Designing a minibinder against Aeropyrum thioredoxin

The chemical problem at this site on Aeropyrum thioredoxin was one of mixed character. Leucine, isoleucine and valine side chains lay among acids, bases and amides, so a binder had to cover a greasy surface without leaving polar groups stranded away from water. Every structure and outcome here came from computation rather than measurement, and real binding may differ.

The target sequence: MSLSYVKEGLAVLEDGRLIYITPEEFRQLLQGDAILAVYSKTCPHCHRDWPQLIQASKEVDVPIVMFIWGSLIGERELSAARLEMNKAGVEGTPTLVFYKEGRIVDKLVGATPWSLKVEKAREIYGGEGHHHHHH

The starting minibinder, 87 residues long and the first running best: GPGERRTFRARAFLTPAQFERLKRLAARELSGTTFEIEVRSKAGETQLARAEVRRDGDDYEATFIIENADHALFIALLRYAARVQAD

Structure prediction before any mutation:
Amino acid sequence: MSLSYVKEGLAVLEDGRLIYITPEEFRQLLQGDAILAVYSKTCPHCHRDWPQLIQASKEVDVPIVMFIWGSLIGERELSAARLEMNKAGVEGTPTLVFYKEGRIVDKLVGATPWSLKVEKAREIYGGEGHHHHHH
Amino acid sequence: GPGERRTFRARAFLTPAQFERLKRLAARELSGTTFEIEVRSKAGETQLARAEVRRDGDDYEATFIIENADHALFIALLRYAARVQAD
């Protein structure tokens, strides 16, 4: 479904489906391993990127936690998301913010292919960080 | 691995019809306002959780609580709540 028809708010994106959540649920998800995805309904880059995010959601093993921003956003949802955006230094959309054990560890700014989103997630969450190439 | 285990809560506002659906879906009615539910993660792990329901005017508010859960089970709880609210 096009971003044009998607409801504004906070949601978890699982396997291409949105489950809308409260600010409290949003905060609970970001206390662990999760990707915060900041998208705006008025942003052309977000509209172009939307299919890539949907495809990535089918490949990543951590939750994608959405803030979908627009003119009808509720104050409580906006307040919860802005706190996280300020912590991460989010200045534009679309942006992915990578949380590991509740700590912000990286960002991916701008519209990007789904494969890059997945590659970044696998780098952060997939692994044994101490394995070096030593063949 | 499932990651760090915590207590998670989800909330759903229910019409009377949706409350009846919760009653049909619940694994067990513990009282008129408290229900035991079973959730299943995408990876197949199952766990019991609880729904506590209170009146909210002509409608109801359900609080779903799952203890000792990871994110996968929390998303399963959120999916359960969404199923109860489905039209």

The binder faced the target mainly with its first strand and second helix. Each trial mutated the running best and was judged against it.

Trial 1. We began with asparagine in place of Ala10, a first-strand residue that only grazed the target's Glu25. With this mutation, predicted binding weakened, and it was dropped. Asn10 hydrogen-bonded to Glu25, but the binder's Arg9 and Arg11 lost their backbone hydrogen bonds to the target's Gln28 and Glu25. The new bond apparently did not repay that disturbance.

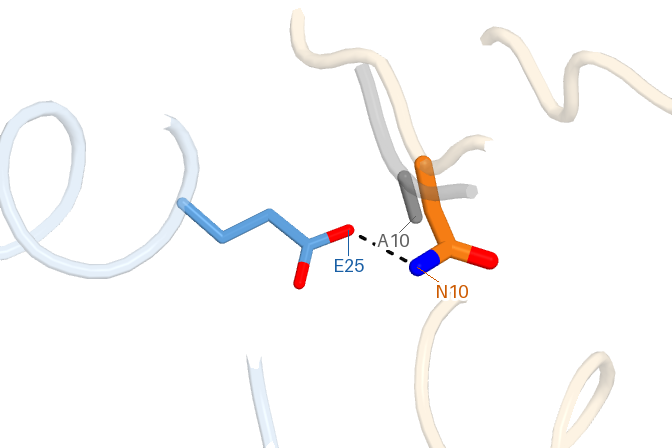
Asparagine in place of Ala10 near the target's Glu25, with the old side chain gray, the new one orange and target residues blue. Dashes in these pictures mark polar contacts in a single prediction; the text goes by what most predictions agree on, which may be fewer bonds.

Trial 2. Next came aspartate in place of Ala82, which sat in the second helix and brushed the target's Ile19. In this binder, the mutation boosted predicted binding and joined the running best. Asp82 packed against Ile19. Its extra reach may have helped, though that contact hardly explained a preference for an acid.

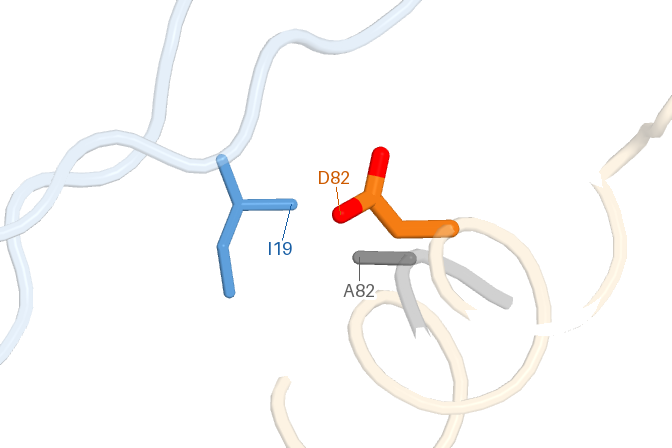
Aspartate in place of Ala82, with the target's Ile19.

Trial 3. Further along that helix came leucine in place of Gln85, which had no lasting contact with the target. The model judged this a likely setback, and glutamine stayed. Leu85 found no partner either, while the binder's Lys42 and His71 lost their packing on the target's Asp15 and Pro63, respectively. The cost seemed indirect.

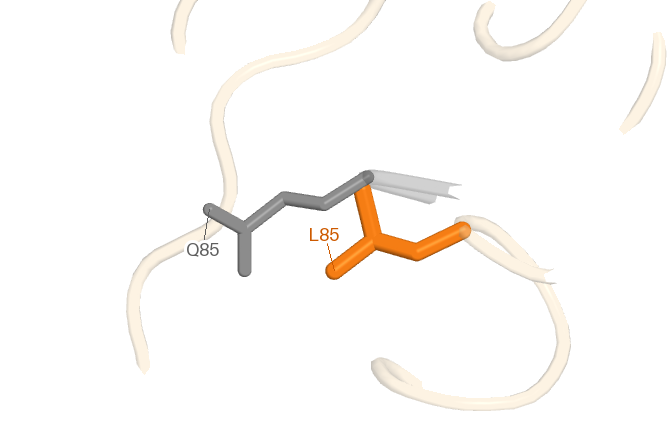
Leucine in place of Gln85, with no target residue near enough to draw.

Trial 4. Asparagine went in place of Leu78, a second-helix residue resting on the target's Ile21 and Glu25. With this mutation, predicted binding weakened sharply, so leucine remained. The model could no longer place the binder reliably. An amide is costly to strip of water, and it probably could not replace leucine against this largely nonpolar patch.

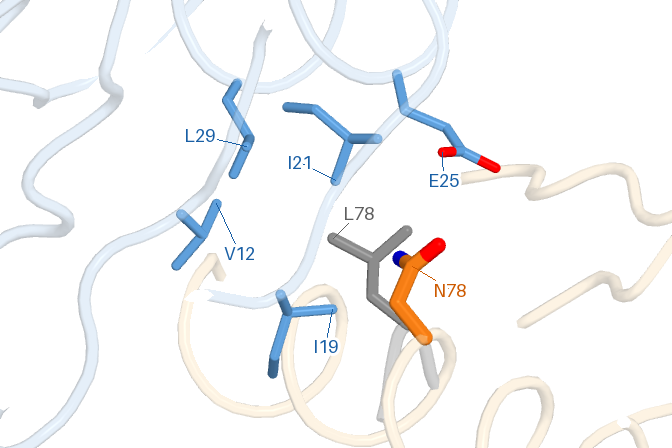
Asparagine in place of Leu78, with the target's Val12, Ile19, Ile21, Glu25 and Leu29.

Trial 5. We then saw tyrosine in place of Arg6, a loop residue that hydrogen-bonded to the target's Gln31 and the backbone of its Gln28. In this binder, the mutation greatly reduced predicted binding and was discarded. Tyr6 held no steady contact, and the binder's Arg9 lost its backbone bond to Gln28. New contacts elsewhere, including a salt bridge from Asp82 to the target's Arg17, apparently did not compensate in this arrangement.

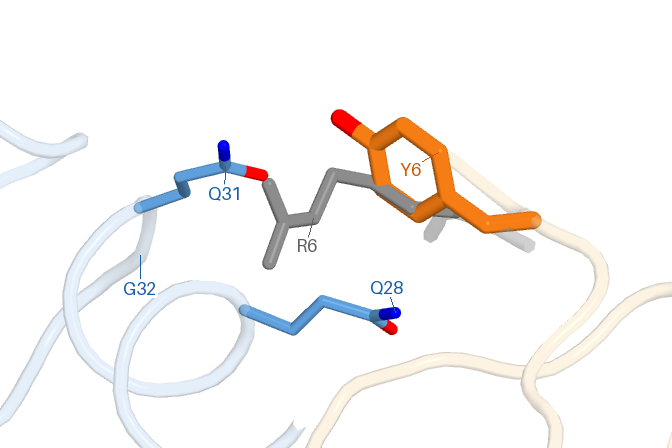
Tyrosine in place of Arg6, with the target's Gln28, Gln31 and Gly32.

Trial 6. Two mutations came together: glycine in place of Ala10, which grazed the target's Glu25, and tyrosine in place of Lys42, a loop residue salt-bridged to the target's Asp15. The pair was likely a major setback for binding, and neither was kept. No dependable complex emerged. Glycine may have loosened the strand, or the missing positive charge may have mattered, but the two could not be separated.

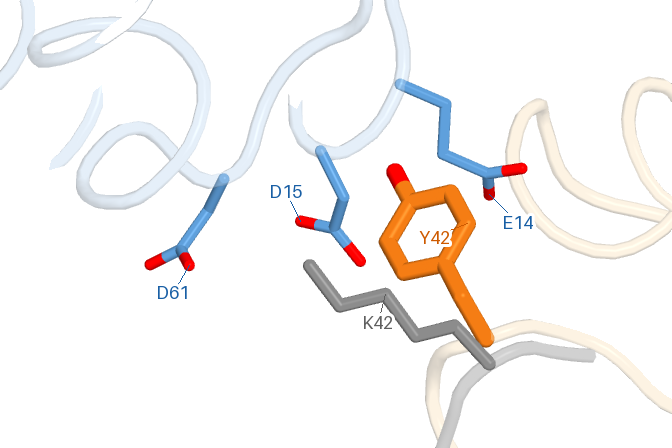
Tyrosine in place of Lys42, with the target's Glu14, Asp15 and Asp61.

Trial 7. Near the binder's N-terminus came serine in place of Pro2, which lightly met the target's Asp33. With this mutation, predicted binding held steady, and the running best was unchanged. Ser2 made no lasting contact, suggesting that proline's light touch had been worth little.

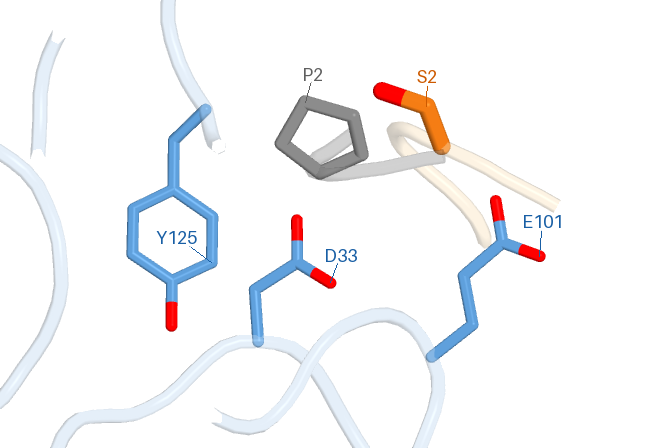
Serine in place of Pro2, with the target's Asp33, Glu101 and Tyr125.

Trial 8. Valine went in place of Ile75, a second-helix residue lying against the target's Val12 and Pro63. In this binder, the mutation did not appreciably alter predicted binding, and isoleucine stayed. Val75 gave up Val12, and the binder's Arg6 lost its bond to the target's Gln28 backbone. The shorter side chain still reached Pro63, which perhaps sufficed in this pose.

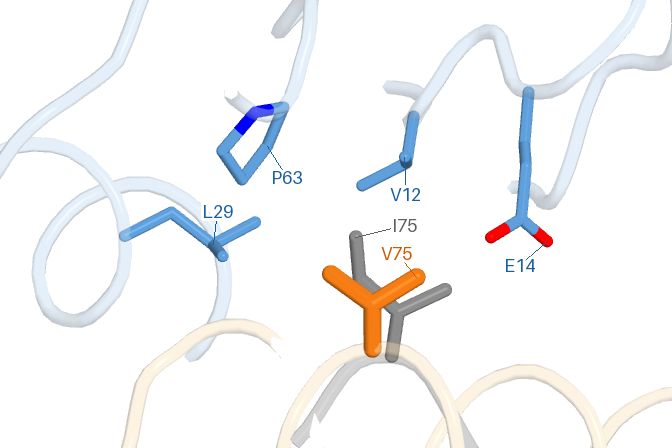
Valine in place of Ile75, with the target's Val12, Glu14, Leu29 and Pro63.

Trial 9. Back on the first strand came methionine in place of Arg9, whose backbone hydrogen-bonded to the target's Gln28. This was likely a wash in the model, and it was not adopted. Met9 made the same bond, presumably because a main-chain contact asks little of the side chain.

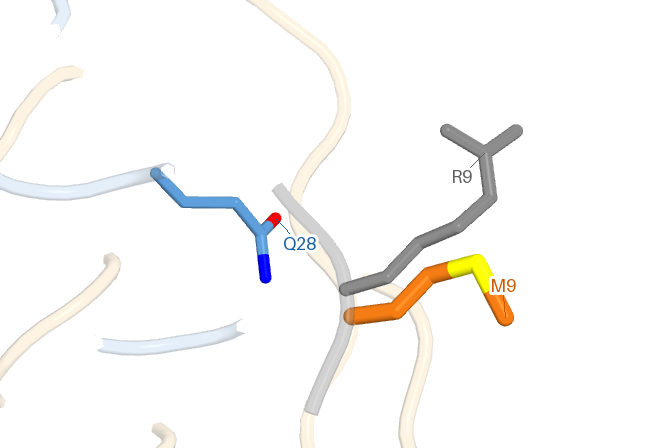
Methionine in place of Arg9, with the target's Gln28.

Trial 10. This trial combined valine in place of Arg6, the loop partner of the target's Gln28 and Gln31, with leucine in place of Gln85, which had no steady partner. With both mutations, predicted binding improved, and they entered the running best. The binder shifted on the target. Val6 made no lasting contact, but Leu85 settled against the target's Arg17, and the binder's Gly1 and Pro2 reached the target's Gln31. The first strand gave up its earlier backbone bonds and engaged the target's Tyr20. Leucine alone had been unfavorable and valine was never tried alone, so the gain may have depended on the new pose.

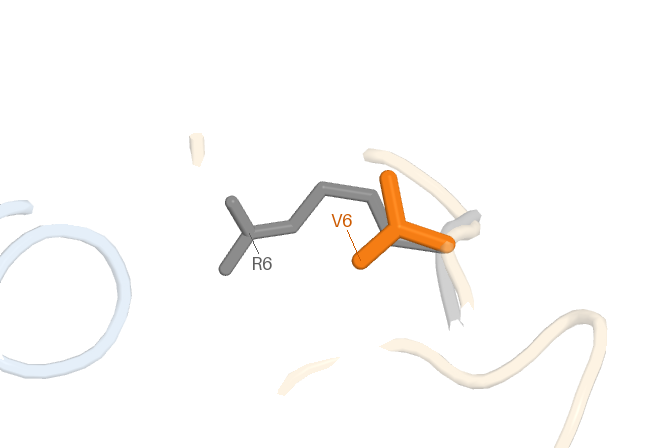
Valine in place of Arg6, with no target residue near enough to draw.

Trial 11. Next was lysine in place of Arg11, a first-strand residue that now leaned on the target's Tyr20 and bonded to it backbone to backbone. In this binder, the mutation cut predicted binding severely, so arginine stayed. Lys11 merely skimmed the target's Glu25, and the binder's contacts with Tyr20 and the target's Gln31 were lost. Charge was conserved, so arginine's shape, with its flat guanidinium group, may have been what steadied this pose.

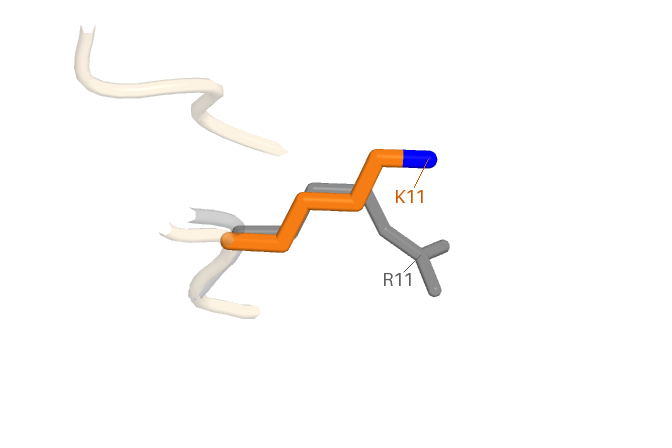
Lysine in place of Arg11, with no target residue near enough to draw.

Trial 12. Isoleucine went in place of Phe13, a first-strand residue against the target's Lys7 and Tyr20, along with asparagine in place of Asp82, which was salt-bridged to the target's Arg17 near its Glu14 and Asp15. The pair was likely a setback for binding and was set aside. Ile13 lost touch with the target, while Asn82 hydrogen-bonded to Arg17 without the charge pairing. Either loss could have been responsible.

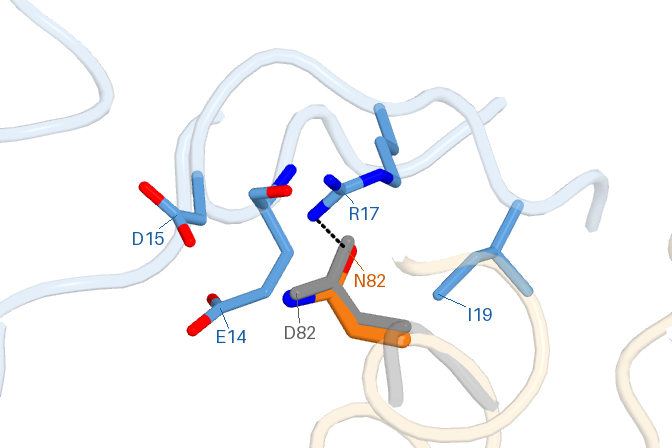
Asparagine in place of Asp82, with the target's Glu14, Asp15, Arg17 and Ile19.

Trial 13. Then came phenylalanine in place of Leu85, which lay against the target's Arg17. With this mutation, predicted binding fell steeply, and leucine was retained. The model found no trustworthy placement. A rigid ring may have fitted poorly where leucine had nestled, though no contacts were available to confirm that.

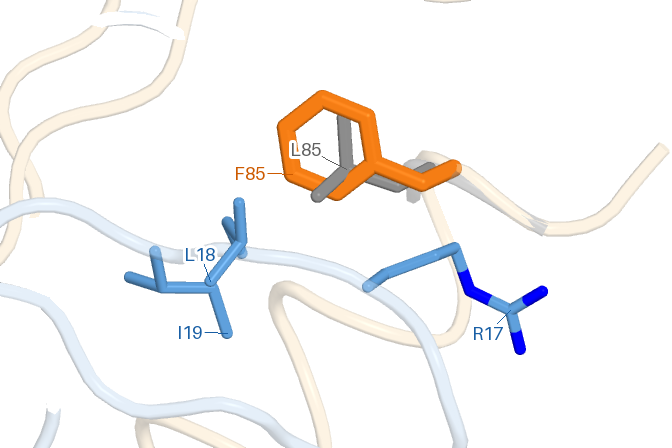
Phenylalanine in place of Leu85, with the target's Arg17, Leu18 and Ile19.

Trial 14. Aspartate in place of Glu4, a loop residue just touching the target's Gln28, was paired with valine in place of Leu85, the neighbor of the target's Arg17. In this binder, the pair greatly reduced predicted binding and was dropped. The binder's position became uncertain. Both side chains were shorter, and valine suits helices less well than leucine, but neither mutation could be singled out.

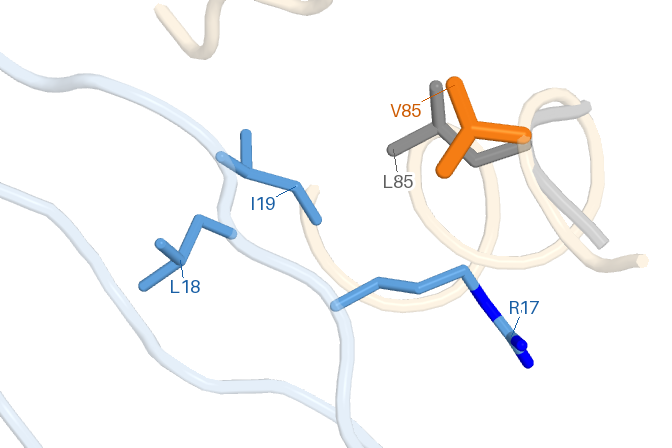
Valine in place of Leu85, with the target's Arg17, Leu18 and Ile19.

Trial 15. Valine in place of Ile75 returned, now that the isoleucine packed only on the target's Pro63. Here it was likely a setback for binding, and isoleucine stayed. Val75 scarcely reached Pro63. The shortening tolerated in the earlier pose seemed to leave a gap in this one.

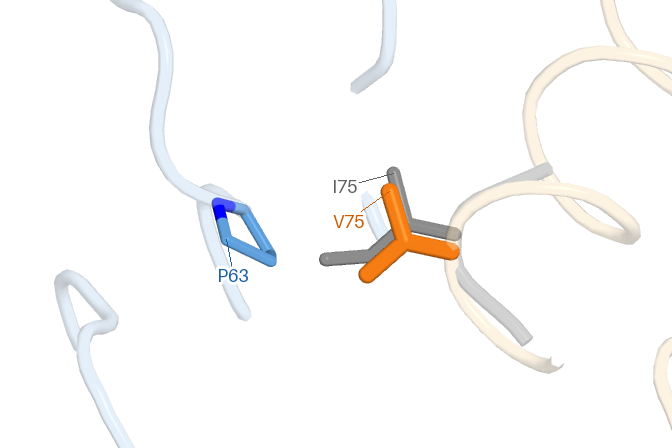
Valine in place of Ile75, with the target's Pro63.

Trial 16. Tyrosine went in place of Asp82, the salt-bridge partner of the target's Arg17. With this mutation, predicted binding weakened greatly, and aspartate remained. Tyr82 hydrogen-bonded to the target's Val12 backbone and packed on its Glu14, Arg17 and Ile19. Yet the salt bridge was gone, as were the binder's contacts with the target's Gln31 and a bridge from Lys42 to the target's Asp61. Broader local packing apparently could not offset those losses.

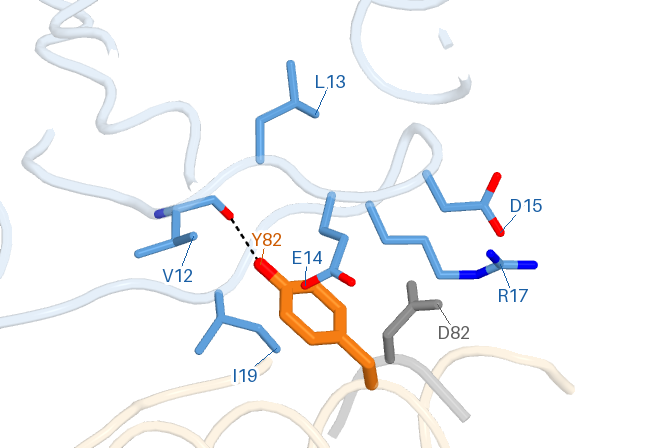
Tyrosine in place of Asp82, with the target's Val12, Leu13, Glu14, Asp15, Arg17 and Ile19.

Trial 17. Arginine went in place of His71, a second-helix residue that packed on the target's Leu29 and hydrogen-bonded to its Gln28 backbone. In this binder, the mutation boosted predicted binding and joined the running best. Arg71 bonded to the backbone of the target's Gln28, Leu29 and Asp33, while the binder's Ile75 and Leu78 gained packing on Leu29. A long side chain rich in hydrogen-bond donors probably suited the carbonyls where this target helix ended.

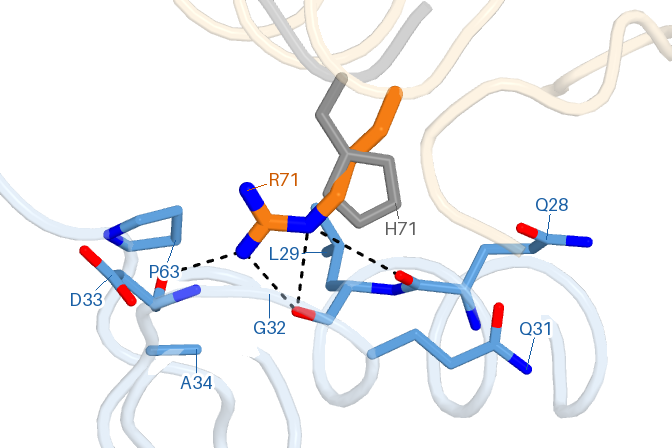
Arginine in place of His71, with the target's Gln28, Leu29, Gln31, Gly32, Asp33, Ala34 and Pro63.

Trial 18. Glycine went in place of Leu78, which now covered the target's Val12, Ile19 and Leu29. This was likely a severe setback for binding, and leucine stayed. As with asparagine, the model settled on no reliable complex. Both results suggested a need for nonpolar bulk here, and glycine may also have weakened the helix.

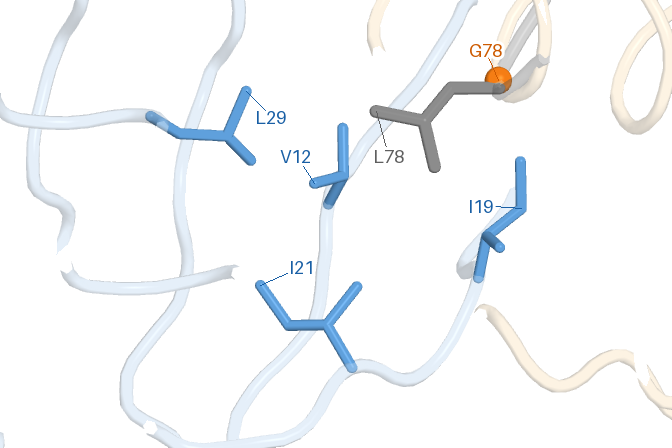
Glycine in place of Leu78, with the target's Val12, Ile19, Ile21 and Leu29.

The best design overall came from trial 17 and carried Val6, Arg71, Asp82 and Leu85. Its interface was modelled with confidence, and it was predicted to bind far better than the start.

Its sequence: GPGERVTFRARAFLTPAQFERLKRLAARELSGTTFEIEVRSKAGETQLARAEVRRDGDDYEATFIIENADRALFIALLRYADRVLAD

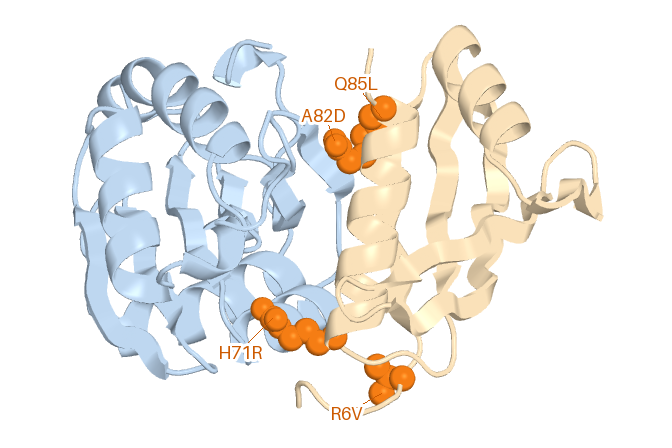
The final complex, with the target pale blue, the binder pale orange and the side chains that differ from the start as orange spheres.

What the predictions favored was a nonpolar helix face with well-matched polar groups at its edges. The binder's Leu78 covered the target's Val12, Ile19 and Leu29, supported by Phe74 and the full reach of Ile75. At one end, Arg71 supplied hydrogen bonds to the target's backbone. At the other, Asp82 and Leu85 met the target's Arg17 with a negative charge and a medium-sized aliphatic side chain. On the first strand, Arg11 and Phe13 lay against the target's Tyr20, although Phe13 was never tested alone.

The predictions argued against asparagine or glycine at binder position 78, aromatic rings at 6, 82 or 85, and lysine at 11. They also favored judging each mutation in its current setting, since Leu85 and Val75 each fared differently when the pose changed.